# Antibody Fv variants against cold shock protein CspA from Rhodobacterales

Target sequence: MPSGTVKWFNTTKGYGFIEPDEGGKDVFVHISQVERSGLTGLSDNMKVGYELTEGRDGRQMAGDIRPL

Starting Fv, with the heavy chain (HC) and light chain (LC) each numbered sequentially: VH: QVQLVQSGSEVKKPGASVTVSCKASGYTFTDHFIHWVRQAPGQGLEWIGWIIMDFDIANYGQKFEDRVSMTRETSISTAYMELRSLRSDDTAVYYCLTVPRTNYDFRMYWGQGTLVTVSS VL: DIQMTQSPSTLSASVGDRVTITCRASQTIRNYLAWYQQKPGKAPNILIYKASNLANGVPARFSGGGSGTEFTLTISGLQPDDFATYYCQQDKSEYYTFGQGTKVEIK

Here is the predicted structure of the unmutated complex.
Amino acid sequence: MPSGTVKWFNTTKGYGFIEPDEGGKDVFVHISQVERSGLTGLSDNMKVGYELTEGRDGRQMAGDIRPL
Amino acid sequence: QVQLVQSGSEVKKPGASVTVSCKASGYTFTDHFIHWVRQAPGQGLEWIGWIIMDFDIANYGQKFEDRVSMTRETSISTAYMELRSLRSDDTAVYYCLTVPRTNYDFRMYWGQGTLVTVSS
Amino acid sequence: DIQMTQSPSTLSASVGDRVTITCRASQTIRNYLAWYQQKPGKAPNILIYKASNLANGVPARFSGGGSGTEFTLTISGLQPDDFATYYCQQDKSEYYTFGQGTKVEIK
């Protein structure tokens, strides 16, 4: 299961990025996926687990987000 | 080799707008930000904002948020920066640069720069 | 915004010297710091990414150190090609910021 650290998240703009623990591209996270995960937002430097999912435009993003 | 080629220099009057283009060649943009940075004569570097090339998301520095728009046309590998309501202190060389989104690839390519002169 | 402060603003040195430039962040940026070199009339080039990683093609005499709020760029054995202006830049936050620059001049 993928895990990483929230690099930053802007609740007003509704997006941010997670730095994956295993390396690779920073993972885009949209507030809609945060809310579907039962969260109101993400804090900078927060450790999270997540799954890669596909957004409306076909781009991969983080979903099923869990605080670790 | 990767090249970022910017549009030519511009001379503008206060109150006008300018659009600078940045075209990449030898390269596919799917995993990169395009950043815009400026440098006034004799001054340091100032970040303006970035756009994600694989979708229409842009983020602007707070100083510029009311006056700047960044767009892209992925089919021709080109990013655009428009700066509106120009003032004399917007005179600068404007650079685009690519920044990878990965922890492993820090290859960064700068455009040649575009001089924008704002004078009455 | 995260403020980045470089010191010194100007540094005079001779070929062969070991020089150190510091960069301080107004809050922790962990290791999200880059160093750039800029020569007059040219675009900057990256030297160091993620605080300590040497960019491809950059000579081994350049090294980066530090984490959190305090960072260094060191040039061991200064060469004529190294007289330039150096900038640090943080990429921790959604708003990227640069240090004011350090000009390295020949003594």
């Amino acid at each position: 299961m993928p895990s990483g650290t929230v690099k930053w998240f802007n609740t007003t703009k509704g997006y941010g990025f997670i730095e994956p623990d295993e390396g690779g591209k920073d993972v885009f996270v949209h507030i809609s996926q945060v809310e579907r995960s039962g969260l109101t937002g993400l804090s900078d430097n927060m450790k999270v687990g997540y799954e890669l999912t596909e957004g409306r435009d076909g781009r991969q993003m983080a979903g099923d987000i869990r605080p670790l | 080799q990767v090249q970022l080629v910017q549009s030519g220099s511009e001379v503008k009057k206060p109150g006008a707008s300018v659009t600078v283009s940045c075209k990449a060649s030898g390269y596919t943009f799917t995993d990169h930000f395009i950043h815009w940075v400026r440098q006034a004569p004799g001054q340091g570097l100032e970040w303006i904002g970035w756009i994600i090339m694989d979708f229409d998301i842009a983020n602007y520095g707070q100083k510029f948020e009311d006056r700047v728009s960044m767009t892209r046309e992925t089919s021709i590998s080109t990013a655009y920066m428009e700066l509106r309501s120009l003032r004399s202190d917007d005179t600068a060389v404007y650079y685009c640069l690519t920044v990878p989104r990965t922890n492993y690839d820090f290859r960064m390519y700068w455009g040649q720069g575009t001089l924008v002169t704002v004078s009455s | 915004d995260i403020q980045m402060t470089q010191s010194p603003s100007t540094l005079s040195a001779s070929v062969g010297d070991r020089v150190t430039i510091t960069c301080r962040a107004s809050q922790t940026i962990r290791n999200y710091l880059a160093w750039y070199q800029q020569k007059p009339g040219k675009a900057p080039n990256i030297l160091i990414y993620k605080a300590s990683n040497l960019a491809n093609g950059v000579p081994a005499r350049f090294s980066g150190g530090g984490s959190g709020t305090e960072f260094t760029l060191t040039i061991s054995g200064l060469q004529p090609d190294d007289f330039a202006t150096y900038y640090c830049q943080q990429d921790k936050s959604e708003y990227y910021t640069f240090g004011q620059g350090t000009k390295v001049e020949i003594k």

All structures and binding changes described here are computational predictions, and none is confirmed by measurement.

## HC I52→L and HC Y104→R

HC I52→L with HC Y104→R makes predicted binding stronger than in the starting design. In CDR-H2, I52 only grazes target R59, and leucine makes no lasting contact. Neither tyrosine nor arginine at position 104 of CDR-H3 engages the target, so the contacts do not explain the gain. Both swaps are carried forward in the running best.

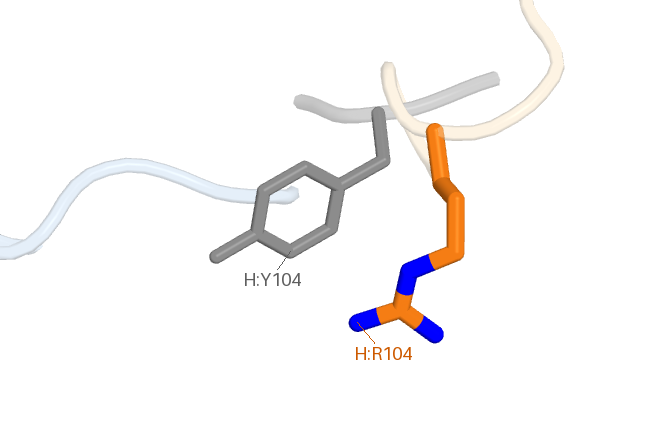
HC Y104→R, with the old binder overlaid on the new pose, the old side chain gray and the new one orange; target residues, blue in close-ups, are too distant to appear. In every panel, a dashed line is a polar contact in that particular model; a bond that most other predictions lack is treated as absent in the text.

## HC L52→V, LC R30→G and LC Y32→I

For the mutant carrying HC L52→V, LC R30→G and LC Y32→I, predicted binding is weaker than that of the running best. In CDR-L1, R30 forms a salt bridge with target E19, while Y32 hydrogen-bonds to E19 and rests against it and target K7. Neither replacement keeps these contacts, and LC K92 loses its bond to the K7 backbone. HC position 52 stays out of contact. Removing both partners of E19 together may be the cost.

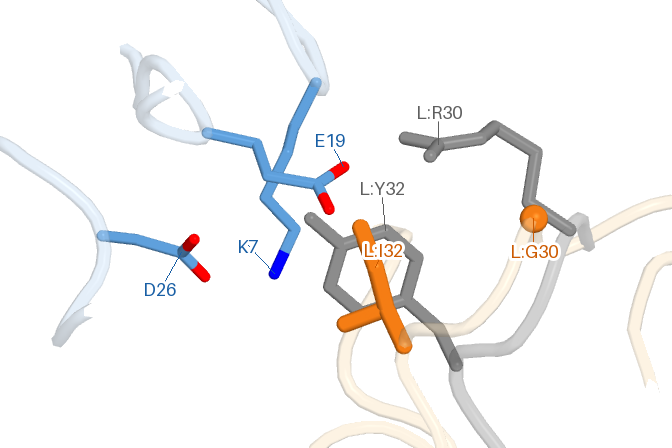
LC Y32→I and LC R30→G, with target K7, E19 and D26.

## HC T102→N and HC N103→S

The HC T102→N, HC N103→S mutant is predicted to associate more readily than the running best. In CDR-H3, T102 merely brushes target K25, whereas asparagine lies against target G24 and hydrogen-bonds to its backbone. Position 103 trades a faint contact with G24 for faint ones with target K7, E19 and D26. An amide suits exposed loop backbone and may explain the gain, though neither swap is tested alone. Both are carried forward.

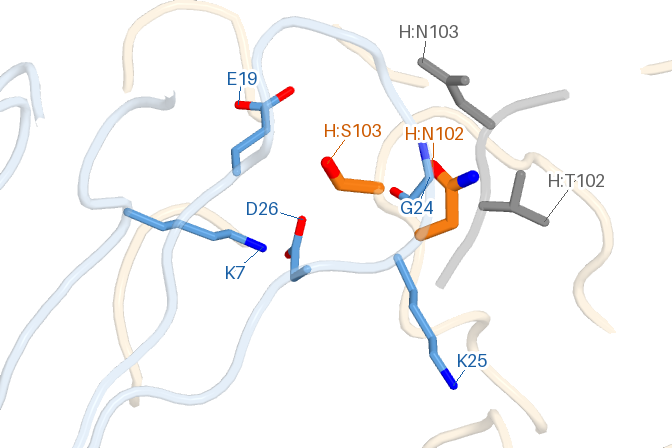
HC T102→N and HC N103→S, with the old binder overlaid on the new pose, beside target K7, E19, G24, K25 and D26.

## LC R30→L and LC Y32→N

LC R30→L with LC Y32→N makes little difference to predicted binding. In the running best, R30 now only skims target T5, E19 and N45, and leucine skims N45. Asparagine gives up the tyrosine's contact with target K7 and its hydrogen bond to E19, which therefore seem dispensable here. The running best is unchanged.

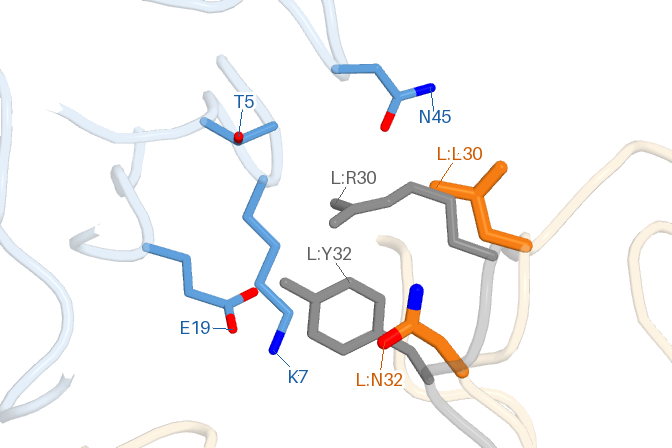
LC Y32→N and LC R30→L, with target T5, K7, E19 and N45.

## HC I57→T and LC K50→I

With HC I57→T and LC K50→I, modelled binding is weaker than that of the running best. I57 in CDR-H2 spans target Y15 and F28, but the more polar threonine reaches only Y15. Isoleucine in CDR-L2 removes the K50 salt bridge to target E19, although LC R30 forms one instead. HC R104 also leaves target G23, which it touches in the running best. The responsible swap is unclear, and both are dropped.

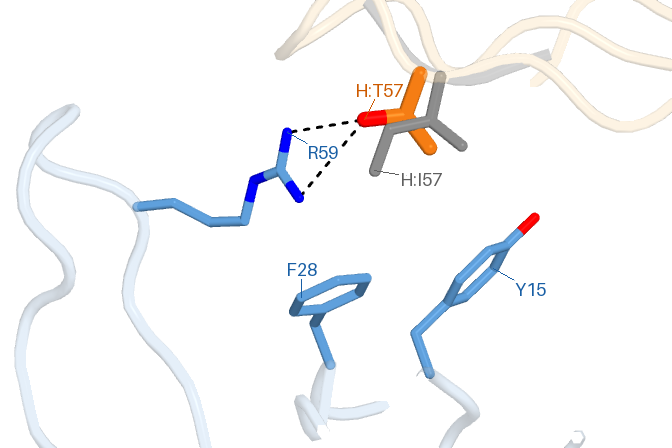
HC I57→T, with target Y15, F28 and R59.

## HC F55→W and HC R101→W

The HC F55→W, HC R101→W mutant is expected to associate less readily than the running best. F55 in CDR-H2 sits against target F28 and R59, with a backbone hydrogen bond to R59, and the larger indole keeps none of this. R101 in CDR-H3 hydrogen-bonds to the backbone of target D26, whereas tryptophan lies against R59 instead. Added aromatic surface apparently cannot replace these fitted contacts, and neither swap is kept.

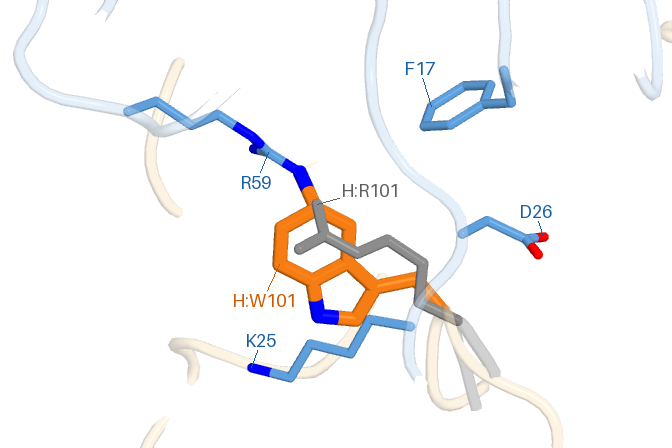
HC R101→W, with target F17, K25, D26 and R59.

## HC S103→G, LC Y32→R and LC Y95→N

Together, HC S103→G, LC Y32→R and LC Y95→N make predicted binding weaker. R32 gains a salt bridge to target E19 but brings positive charge close to target K7, which loses its hydrogen bond from the LC D91 backbone. In CDR-L3, N95 lacks the tyrosine's bond to target K13, while HC position 103 remains marginal. Repulsion from K7 may offset the new ion pair. The swaps are discarded.

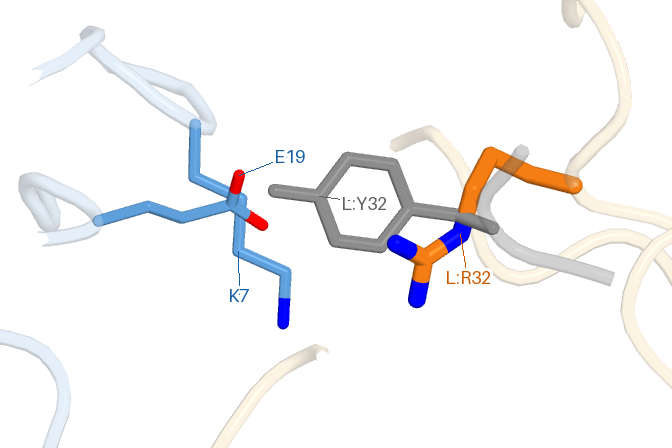
LC Y32→R, with target K7 and E19.

## HC R101→W and LC E94→S

For HC R101→W with LC E94→S, computed binding is far weaker than that of the running best. W101 rests on target K25 and abandons D26. E94 in CDR-L3 lies against target W8 and N10, hydrogen-bonds to N10 and pairs with K13, whereas serine keeps only W8. The Fv settles differently, and CDR-H3 loses contact with target G23 and G24. Disturbing both loops at once plausibly explains the large drop, and neither swap is retained.

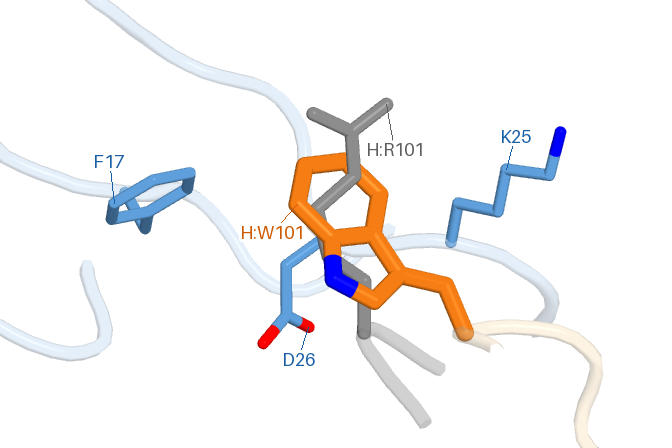
HC R101→W, with target F17, K25 and D26.

## HC S103→T, LC Y32→W and LC E94→L

The mutant combining HC S103→T, LC Y32→W and LC E94→L is predicted to associate far less readily than the running best. The swaps replace residues facing target K7, E19 and D26, and the W8, N10 and K13 patch. No reliable binding geometry emerges, so the new contacts cannot be interpreted. The running best stands.

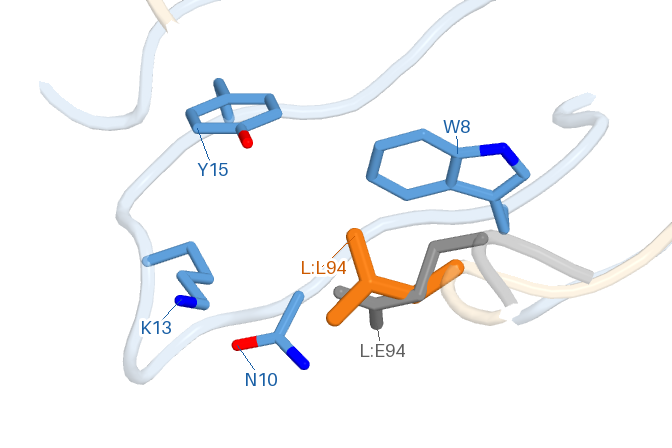
LC E94→L, with target W8, N10, K13 and Y15.

## HC N102→V, LC Y32→L and LC K92→R

HC N102→V, LC Y32→L and LC K92→R make predicted binding weaker. Valine has no amide to offer target G24, and neighboring HC R101 loses a bond to the target D26 backbone. L32 still touches target K7 but cannot hydrogen-bond to E19. In CDR-L3, R92 preserves the lysine's links to the K7 backbone, target D44 and N45. A loosened CDR-H3 is one possible cause, and the swaps are dropped.

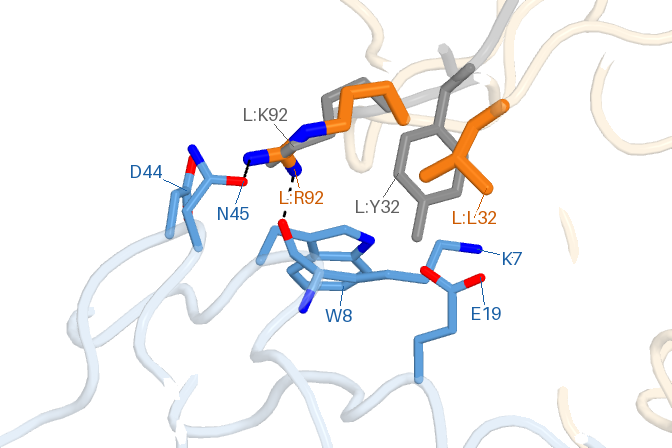
LC K92→R and LC Y32→L, with target K7, W8, E19, D44 and N45.

## LC R30→F and LC Y32→L

With LC R30→F and LC Y32→L, modelled binding is on par with that of the running best. F30 settles against target N45, while L32 makes no lasting contact and LC D91 and K92 lose hydrogen bonds to target K7. New contacts from HC S103 to target E19 and from HC R104 to the target P20 backbone may compensate. The running best is retained.

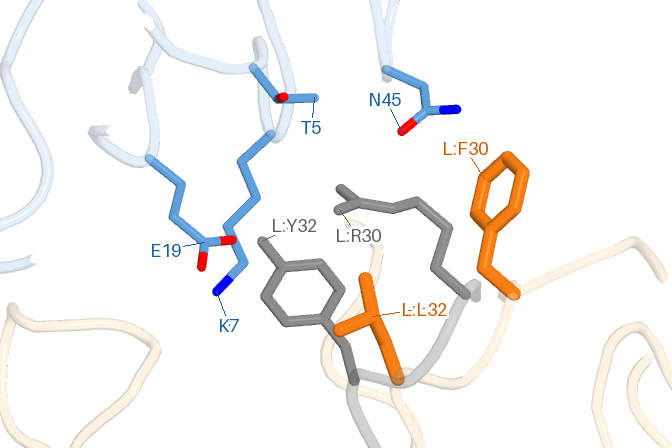
LC R30→F and LC Y32→L, with target T5, K7, E19 and N45.

## HC R101→D and LC K92→Y

The HC R101→D, LC K92→Y mutant is expected to associate less readily than the running best. Aspartate removes the like-charge approach to target K25 and forms a salt bridge with target R59, but surrenders the D26 hydrogen bonds. Tyrosine loses the lysine's bonds to target K7, D44 and N45, and the Fv repositions. Better charge matching at one site seems insufficient to repay these losses, and neither swap is kept.

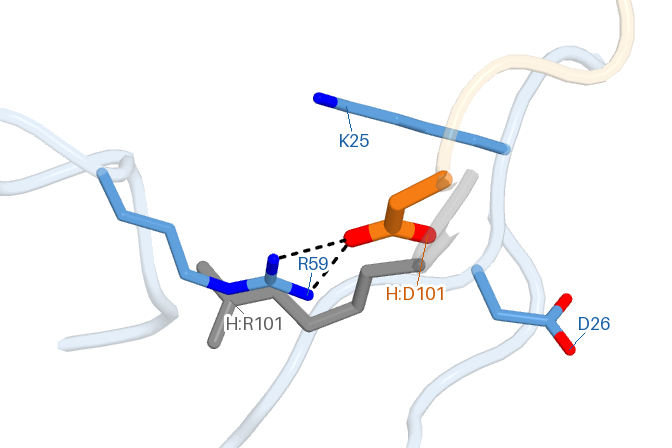
HC R101→D, with the old binder overlaid on the new pose, beside target K25, D26 and R59.

## HC I57→V and LC R30→Y

HC I57→V with LC R30→Y leaves predicted binding about the same. The shorter valine withdraws from target Y15 and F28, while Y30 lies against target N45. HC S103 gains contacts with target E19 and D26, perhaps balancing the lost hydrophobic contact. The running best is unchanged.

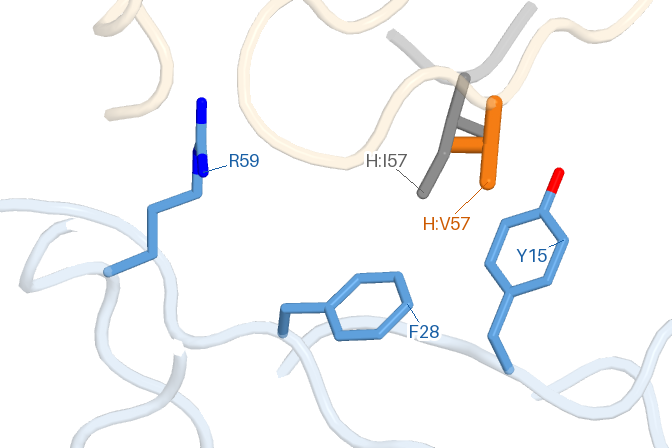
HC I57→V, with target Y15, F28 and R59.

## LC Y32→W and LC K92→R

For LC Y32→W with LC K92→R, computed binding is weaker than that of the running best. W32 covers target K7 and E19 without the tyrosine's hydrogen bond, and R92 retains the lysine's partners. Elsewhere, LC K50 loses its salt bridge to E19, and HC R101 loses its main-chain bond with target D26. The bulkier pair may displace neighboring loops, and both swaps are discarded.

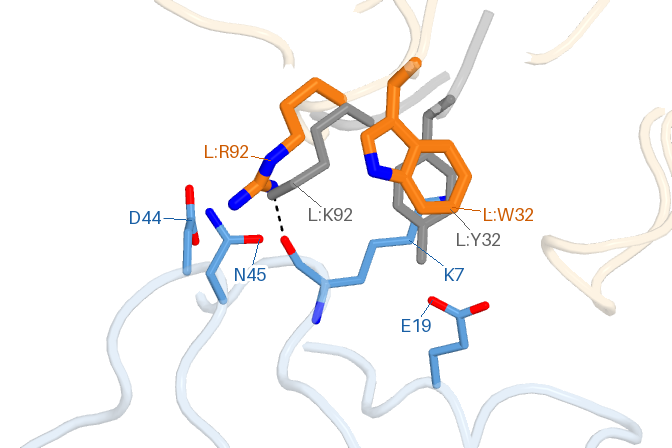
LC K92→R and LC Y32→W, with target K7, E19, D44 and N45.

## HC S103→K and LC K50→N

The HC S103→K, LC K50→N mutant is predicted to associate about as readily as the running best. K103 places like charge near target K7, and N50 gives up the salt bridge to target E19. LC R30 takes over that pairing and HC E65 pairs with target K13, which may even the balance. Neither swap is carried forward.

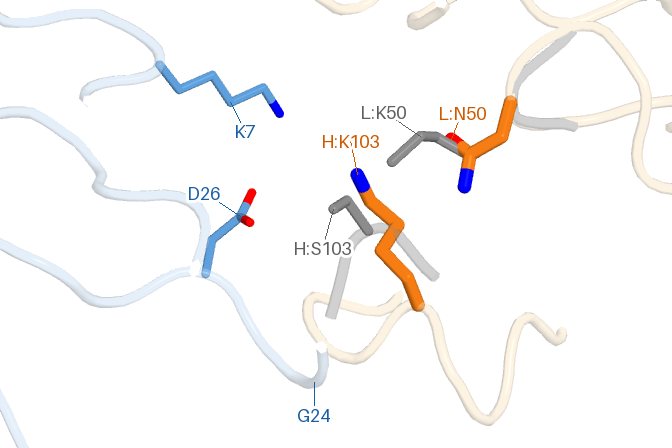
HC S103→K and LC K50→N, with the old binder overlaid on the new pose, beside target K7, G24 and D26.

## HC M108→A, LC A55→H and LC E94→P

HC M108→A, LC A55→H and LC E94→P make predicted binding stronger. The first two positions, in CDR-H3 and CDR-L2, have no lasting target contact before or after. Proline stays against target W8 but gives up N10 and K13, and HC N59 and LC Y95 also release K13. Meanwhile, HC S103 engages target E19 and D26, and LC R30 pairs with E19.

Serine at LC position 94 also touches only W8, yet its mutant fares far worse. Proline may help by stiffening CDR-L3, but the accompanying swaps differ and could equally be responsible. All three swaps are carried forward.

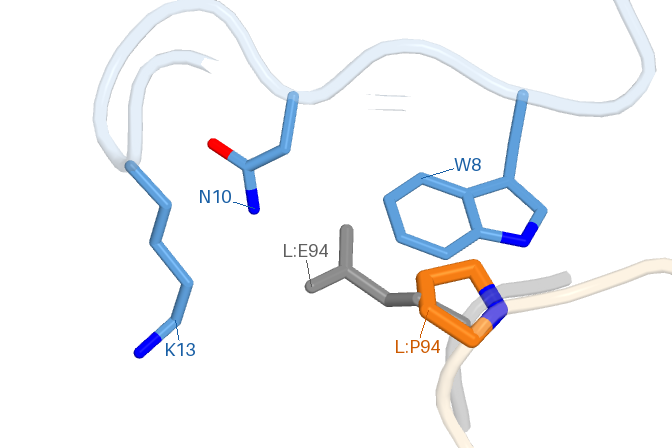
LC E94→P, with target W8, N10 and K13.

## HC I57→L, LC D91→L and LC S93→E

With HC I57→L, LC D91→L and LC S93→E, modelled binding is on par with that of the running best. L57 preserves contact with target Y15 and F28. In CDR-L3, L91 keeps the backbone hydrogen bond to target K7 but loses the salt bridge, and E93 exchanges a faint touch on target W8 for like charge near D44. Restored bonds from HC N59 to target K13 and HC N102 to target G24 may compensate. The swaps are not adopted.

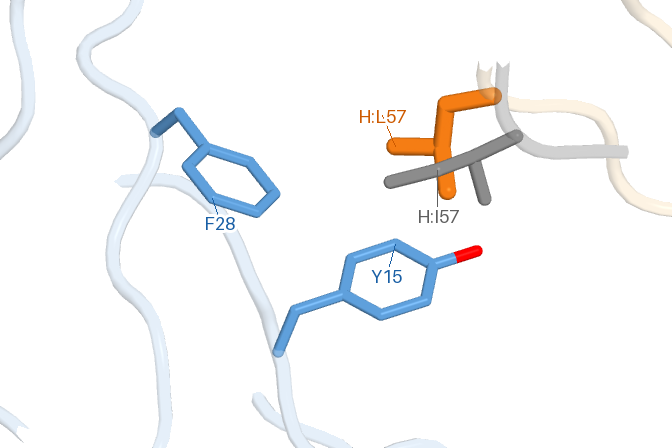
HC I57→L, with target Y15 and F28.

## HC D54→R and HC F55→L

The HC D54→R, HC F55→L mutant is expected to associate far less readily than the running best. In CDR-H2, D54 makes a backbone hydrogen bond to target R59, whereas arginine lies against that positively charged residue. L55 still touches target F28 and R59 and picks up a backbone bond to R59. Charge repulsion and the missing aromatic ring are plausible causes, though the contacts alone do not explain so large a loss. Both swaps are dropped.

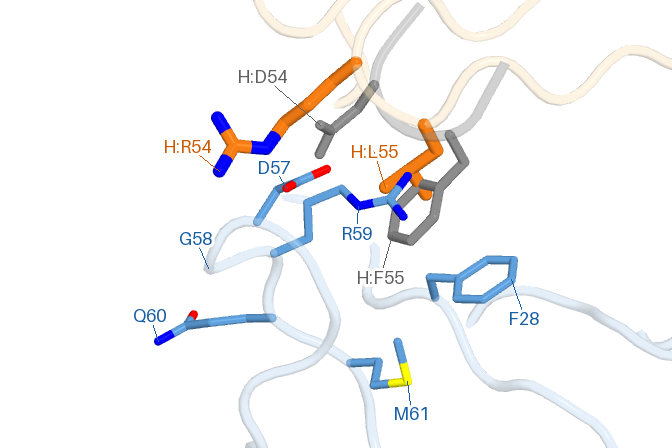
HC F55→L and HC D54→R, with target F28, D57, G58, R59, Q60 and M61.

## The overall best design

The overall best carries HC I52→L, T102→N, N103→S, Y104→R and M108→A, with LC A55→H and E94→P. Its predicted binding is far stronger than that of the starting design, and its modelled interface is moderately confident.

Final sequence: VH: QVQLVQSGSEVKKPGASVTVSCKASGYTFTDHFIHWVRQAPGQGLEWIGWILMDFDIANYGQKFEDRVSMTRETSISTAYMELRSLRSDDTAVYYCLTVPRNSRDFRAYWGQGTLVTVSS VL: DIQMTQSPSTLSASVGDRVTITCRASQTIRNYLAWYQQKPGKAPNILIYKASNLHNGVPARFSGGGSGTEFTLTISGLQPDDFATYYCQQDKSPYYTFGQGTKVEIK

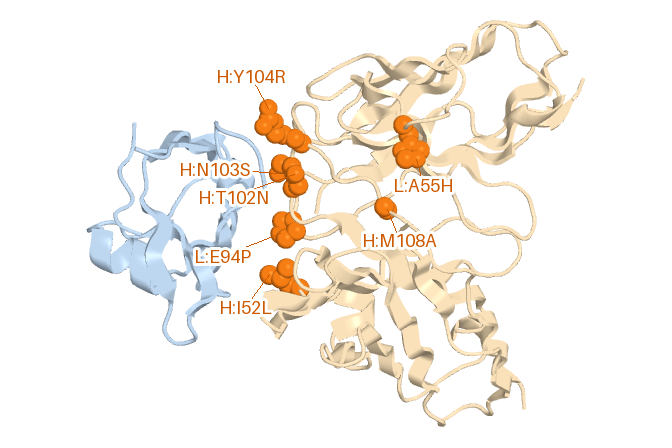
The whole final complex, with the target pale blue, the binder pale orange and side chains that differ from the start shown as orange spheres.

## What the predictions favor against CspA

The predictions favor hydrophobic cover for the target's exposed aromatics: HC F33 and L52 on F17, HC W50 on W8 and Y15, HC F55 on F28, isoleucine or leucine at HC 57 across Y15 and F28, and LC P94 on W8.

Around this patch, they favor polar partners. HC R101 and a small polar HC S103 bond to target D26, and HC D31 pairs with target K25. LC K92 links the target's K7 backbone, D44 and N45, while LC D91 pairs with K7 and LC R30 and K50 pair with target E19. LC positions 30 and 32 tolerate some substitutions, and bonds to target N10 and K13 appear expendable.

Every mutant replacing HC F55, HC R101 or LC K92 is predicted to bind more weakly, although each also carries other swaps. With the same caveat, the predictions disfavor arginine at HC 54 beside target R59, tryptophan or arginine at LC 32, and serine or leucine at LC 94.